# Minibinder design against a viral glutaredoxin domain-containing protein

Target, a glutaredoxin domain-containing protein from unclassified viruses: MNQKIITDFVNAHPVVLFSASYCPWCKRAKDLLNARGIEYVVVELDHPSNNPIKPVLAEMTGRKTIPNIYIDGTNIGGFDDLERHFK

Starting binder: MSEEEREEILERIRRPEAAAKGGEGASERERVESFLELYEILKELKNPTEEEREAYEDMKEMKPEVEELKRELEAQ

The two are predicted to dock like this:
């Protein structure tokens, strides 16, 4: 797993949500996007096939927290940043 | 803890979106409570599997933000 794979992925999709399925803040982010009718791709980092993404994503972004959100290929941050993005 | 209880916990780890009490029908309070309950269970396991250990470390990193959400909900 390397940064180019992640960069290519987030550039291929308008909105990408790096998430964990049991995370309450991640559910809040999904609810916000759904309520606004915004399509997004979810990558559940708690899924074993996605585990290699976690350390690379943290290195790329400087963020260990989830949700970790990309819009138009740019990391905007977490839930608070998503909320501000649509205010 | 019974073997049945441990297996239910493992199902919550393996299929969190389907098995967690914080599933699609649960309130935000219930999701926070389910997260904290699972965290405490994983923390106390004596011989955790690699999967259980990884889930614990992930949840440990999330816990401060979940506690913030808990305080927000209690202030409503």
């Amino acid at each position: 797993m390397n940064q180019k794979i992640i960069t290519d992925f987030v550039n291929a999709h308008p909105v990408v949500l790096f998430s964990a399925s049991y995370c309450p803040w991640c559910k809040r982010a999904k609810d916000l996007l759904n309520a606004r009718g915004i399509e997004y791709v979810v990558v559940e980092l708690d899924h074993p096939s996605n585990n290699p993404i976690k350390p690379v994503l943290a290195e790329m972004t400087g963020r260990k927290t989830i949700p970790n959100i990309y819009i138009d290929g740019t990391n905007i941050g977490g839930f608070d940043d998503l909320e501000r993005h649509f205010k | 803890m019974s073997e049945e209880e441990r297996e239910e916990i493992l199902e919550r780890i393996r299929r969190p979106e389907a098995a967690a009490k914080g599933g699609e029908g649960a309130s935000e309070r219930e999701r926070v409570e389910s997260f904290l309950e699972l965290y405490e269970i994983l923390k106390e396991l004596k011989n955790p599997t690699e999967e259980e250990r990884e889930a614990y470390e992930d949840m440990k990193e999330m816990k401060p933000e979940v506690e913030e959400l808990k305080r927000e909900l209690e202030a409503q």

All structures and binding effects here are model predictions, and none is an experimental finding.

1. Predicted affinity after E65D stands above that of the starting design. The start has no reliable placement on the target, whereas the variant docks with binder D65, in helix 3, making a backbone hydrogen bond to target W25. The swap keeps the charge and shortens the side chain, and a backbone bond does not explain why that helps. This variant becomes the current lead.

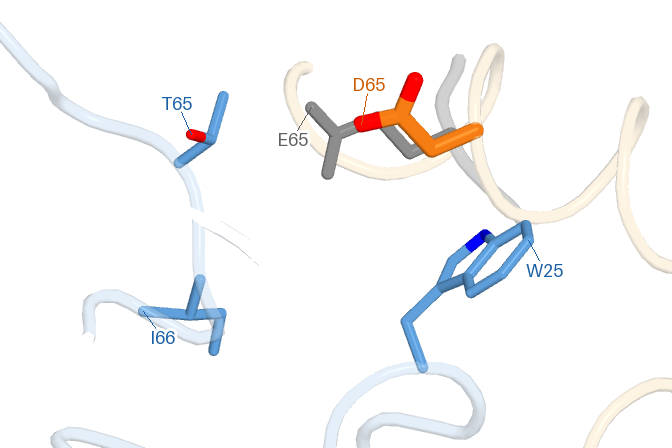
E65D with target W25, T65 and I66, showing the old side chain in gray, the new one in orange and target residues in blue. Throughout, dashed lines are the polar contacts of just the one model drawn; only those that persist from model to model count as bonds in the text.

2. Carrying P16L/A19I, the design is predicted to bind far more strongly than the current lead. In helix 1, binder P16 only grazes target S21 and D46, while L16 has no lasting contact, nor does position 19 before or after. Elsewhere, binder K21 settles against target S21 and Y22, and binder F35 leaves target P24. Removing a proline may let helix 1 form more regularly, though neither swap is tested alone. Both carry forward.

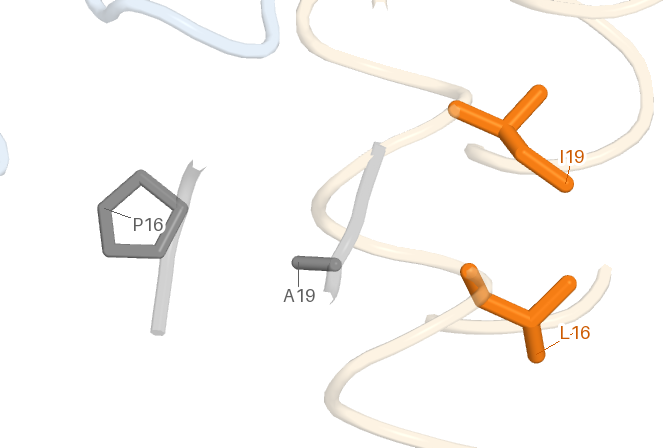
P16L/A19I, with the old binder laid onto the new pose and no target residue near enough to draw.

3. In the E54V/D58L variant, the modelled bond with the target is far stronger than in the current lead. On helix 3, binder E54 hydrogen-bonds to target N51, and binder D58 forms a salt bridge with target K54. In their place, V54 rests against target D46, P48 and N51, and L58 nestles among target A20, L45, D46, K54 and I66. The pair plausibly helps by covering nonpolar surface and removing negative charge near target D46. The pose shifts: binder E17 and L38 reach target Y22, binder M62 leaves target Y22 and I66, and binder D65 loses its backbone hydrogen bond. Both swaps join the current lead.

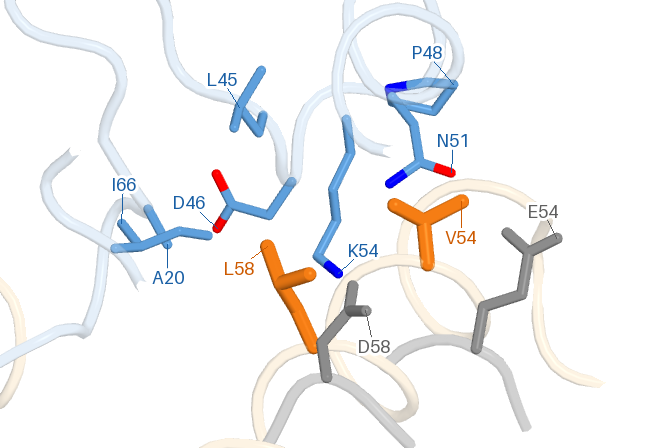
E54V/D58L with target A20, L45, D46, P48, N51, K54 and I66.

4. The binder with G23E/E68K is predicted to underperform the current lead by a wide margin. Neither binder position, 23 in a loop or 68 in helix 3, stays in touch with the target before or after. At target Y22, binder A55 and M62 replace binder E17 and L38. The loop may need glycine's flexibility, but the contacts do not establish a cause. Both swaps are dropped.

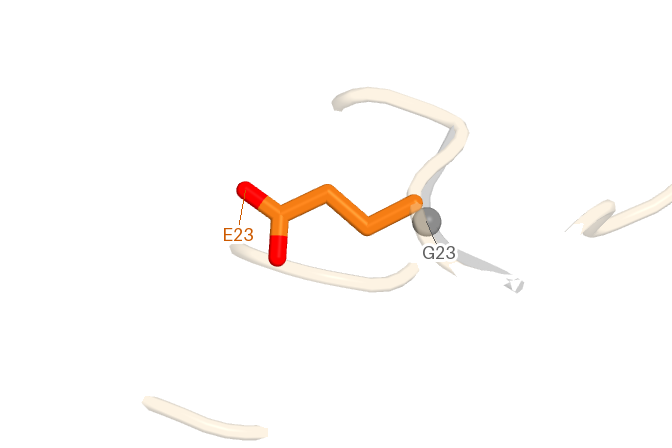
G23E, with no target residue near enough to draw.

5. If E17W/L58N goes ahead, the current lead is expected to remain much the better binder. In helix 1, binder W17 still lies against target Y22 but lacks the hydrogen bond that E17 makes to it. Binder N58 trades leucine's broad packing for a hydrogen bond to target K54, and binder A20 and L38 come away from target Y22. A small polar side chain probably fills the leucine's pocket poorly, although the tryptophan may share the blame. Neither swap is kept.

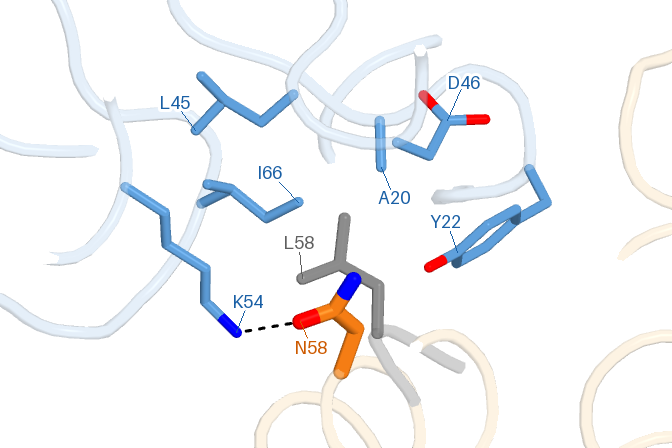
L58N with target A20, Y22, L45, D46, K54 and I66.

6. Predicted binding with L16M/A20P worsens sharply. In the current lead, binder L16 has no lasting contact and binder A20 sits against target Y22. The variant cannot be placed reliably, so there are no new contacts to compare. Proline lacks the backbone NH that a helix uses and may distort helix 1 where it meets the target, but its effect is not separated from that of L16M. The current lead stays.

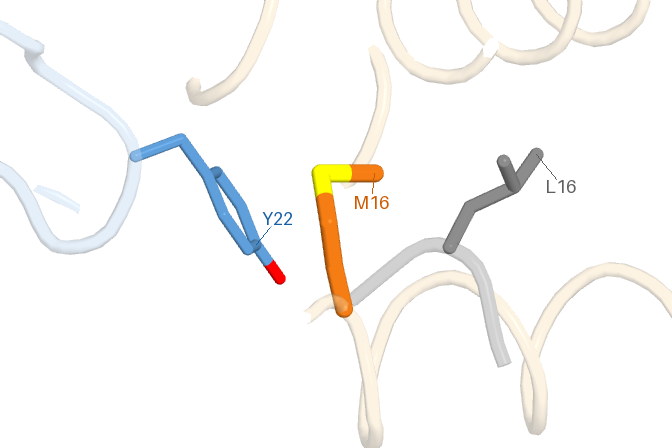
L16M with target Y22, the variant laid onto the earlier design's pose.

7. Computed affinity after L10E/E61D stands about level with that of the current lead. Binder position 10, in helix 1, is off the interface with either residue. In helix 3, binder D61 keeps the salt bridge that E61 makes to target K54 and also meets target K64, suggesting that either acid serves. Binder E17 and L38 leave target Y22 as binder M62 moves onto it. The swaps are not carried forward.

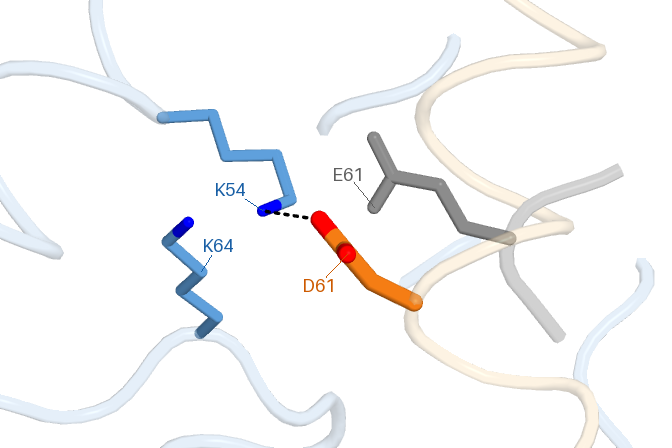
E61D with target K54 and K64.

8. Carrying V54E/L58S, the design is predicted to be a far weaker binder than the current lead. Binder V54 and L58 cover the patch that includes target L45, P48 and I66, and with glutamate and serine there the model finds no dependable pose. This mirrors trial 3 and supports a need for nonpolar bulk across the pair, without separating the two positions. Both swaps are rejected.

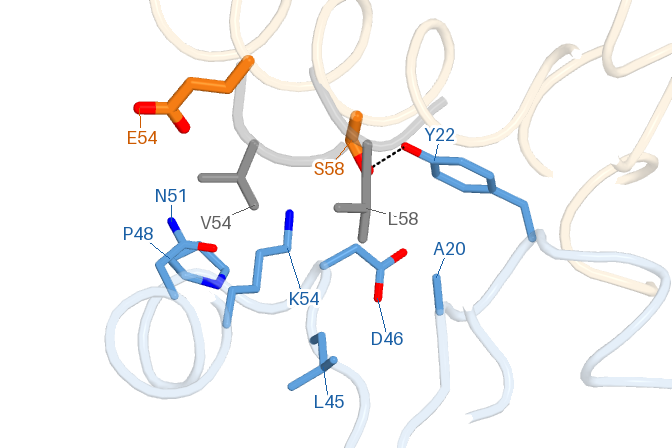
V54E/L58S with target A20, Y22, L45, D46, P48, N51 and K54.

9. In the E51R/E61D variant, modelled binding is about as strong as in the current lead. Binder E51, in helix 3, leans on target P48, while R51 finds no steady partner. Binder D61 again preserves the salt bridge to target K54. The contact from position 51 therefore looks dispensable, at least in this combination. The current lead is unchanged.

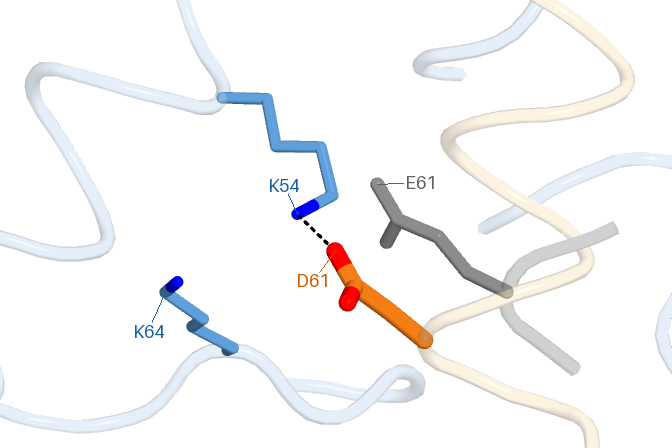
E61D with target K54 and K64.

10. The binder with E33D roughly matches the current lead in predicted binding. Binder position 33, in helix 2, has no persistent target contact with either acid, so shortening it probably changes little at the interface. The swap is not kept.

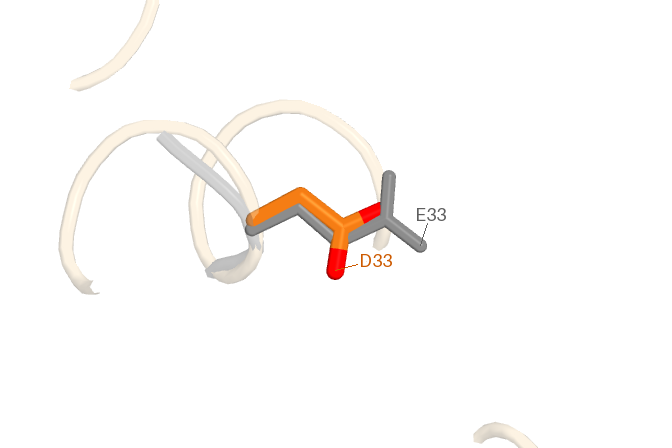
E33D, with no target residue close enough to show.

11. If L10E goes ahead alone, the variant is expected to bind about as well as the current lead. Neither leucine nor glutamate at this helix 1 position engages the target. As trial 7 suggests, the site appears to tolerate a charge without benefiting from it. The current lead stays.

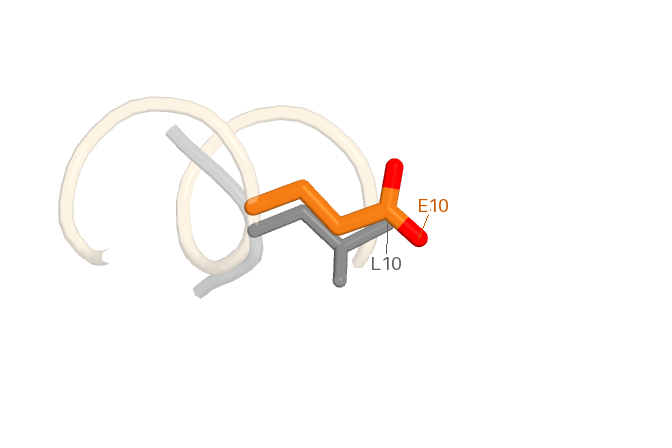
L10E, with no target residue close enough to show.

12. Predicted binding with E17L/K21R holds about steady. In helix 1, binder L17 stays against target Y22 but gives up the hydrogen bond of E17. Binder R21 keeps lysine's contact with target S21 and Y22, adding a hydrogen bond to that serine and a salt bridge to target D46. Meanwhile binder L38 leaves target Y22, and binder E50 and E51 leave target P48. Gains and losses may cancel, and neither swap is adopted.

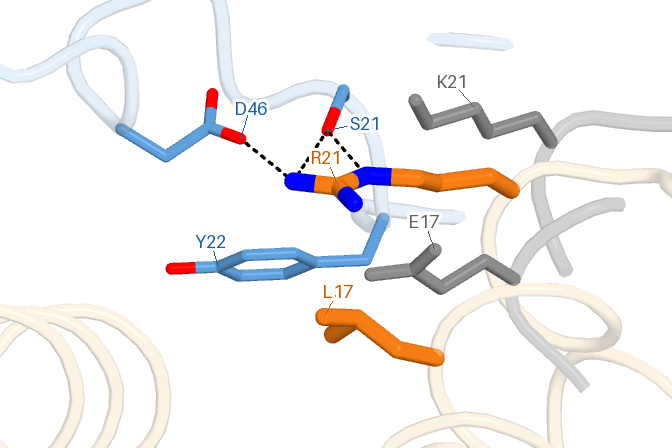
E17L/K21R with target S21, Y22 and D46.

13. Predicted affinity after K21Q/M62F stands far below that of the current lead. Binder Q21 touches target S21 and Y22 as K21 does, but carries no charge. In helix 3, binder M62 meets target C23, and F62 extends to target A20 and Y22 as well. These contacts do not explain the drop, though the lost charge or an awkward fit for the rigid ring could contribute. Both swaps are dropped.

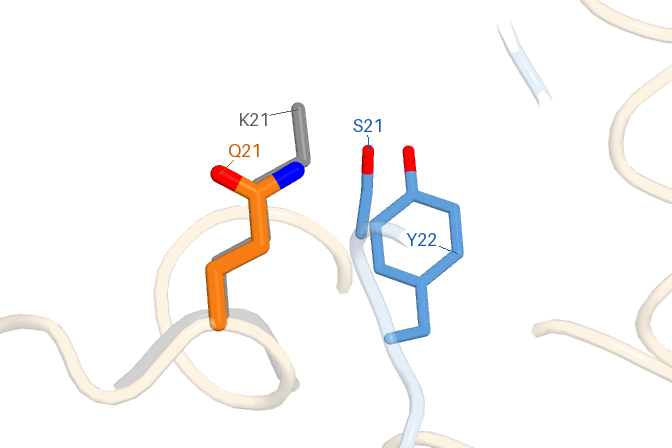
K21Q with target S21 and Y22.

14. Carrying E17W/L58Q, the design is expected to bind much more weakly than the current lead. Binder W17 again touches target Y22 without a hydrogen bond. Binder Q58 hydrogen-bonds to target Y22 and the backbone of target L45, but loses leucine's packing against target A20, L45 and I66. The new polar bonds apparently fail to repay that loss, although E17W clouds the comparison as it does in trial 5. Neither swap is kept.

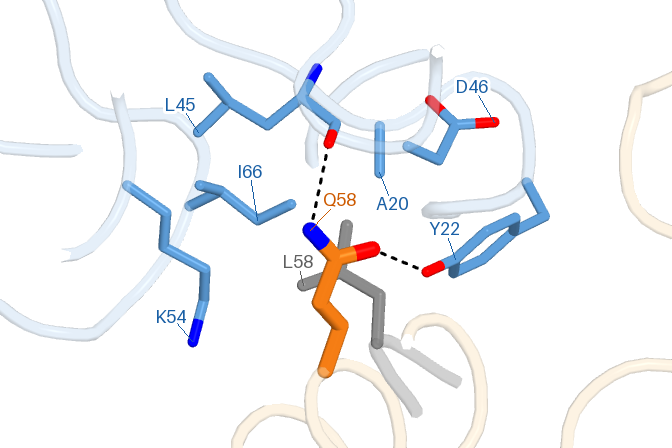
L58Q with target A20, Y22, L45, D46, K54 and I66.

15. In the P64D variant, the computed bond with the target is weaker than in the current lead. Binder position 64, in helix 3, has no stable contact in either form. Binder E17 and L38 yield target Y22 to binder M62, but that also happens in trials with level outcomes, so the cause is unclear. Removing a helical proline is evidently not always favored, and P64 stays.

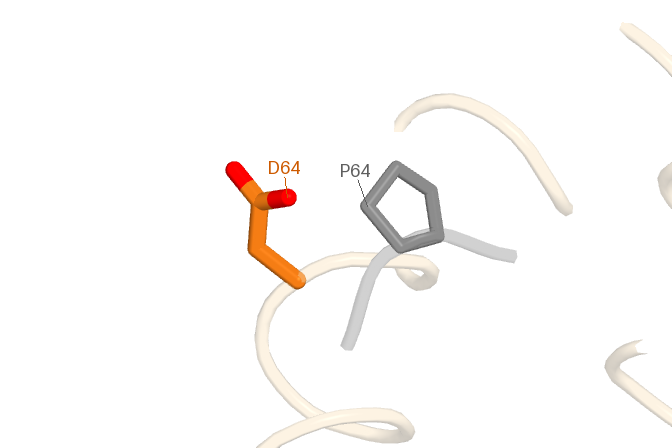
P64D, with no target residue near enough to draw.

16. The binder with M62F alone is predicted to underperform the current lead. Binder F62 again adds target A20 and Y22 to methionine's contact with target C23, so a flexible chain may suit this spot better than a ring that touches more. The loss is smaller than in trial 13, suggesting that K21Q adds a cost there. The swap is rejected.

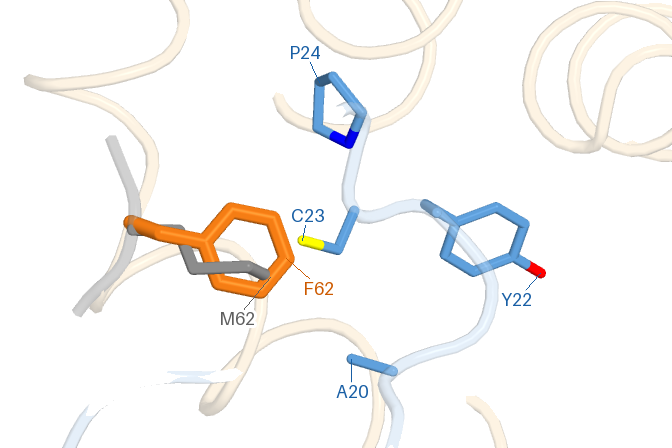
M62F with target A20, Y22, C23 and P24.

The best design overall comes from trial 3. It carries P16L/A19I/E54V/D58L/E65D and is predicted to bind far better than the start, with a confidently modelled interface.

Final binder: MSEEEREEILERIRRLEAIAKGGEGASERERVESFLELYEILKELKNPTEEERVAYELMKEMKPDVEELKRELEAQ

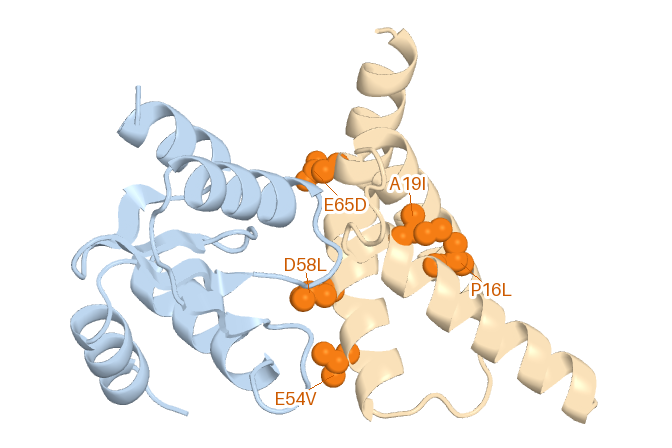
The whole final complex, with the target in pale blue, the binder in pale orange and the side chains that differ from the start as orange spheres.

The predictions favor a nonpolar face on binder helix 3, with V54 against target P48 and L58 in the pocket lined by target A20, L45 and I66. Every polar replacement of L58 fares far worse, though always alongside another swap. Further along, methionine is preferred to phenylalanine at binder position 62, beside target C23. Aspartate is favored at binder position 65, beside target W25, and binder V66 and L69, both untested, cover target P24 and W25.

Target Y22 is the other hub of the modelled interface, surrounded by binder E17, A20, K21, F35, L38 and M59. The predictions lean toward keeping alanine at binder position 20 and a positive side chain at 21. Either acid at binder position 61 pairs with target K54, and the untested binder E28 pairs with target R28.

Away from direct contact, the predictions favor keeping binder L16 and I19 together and retaining P64. They argue against G23E/E68K, proline in helix 1, and trading the nonpolar packing of binder positions 54 and 58 for hydrogen bonds or charge.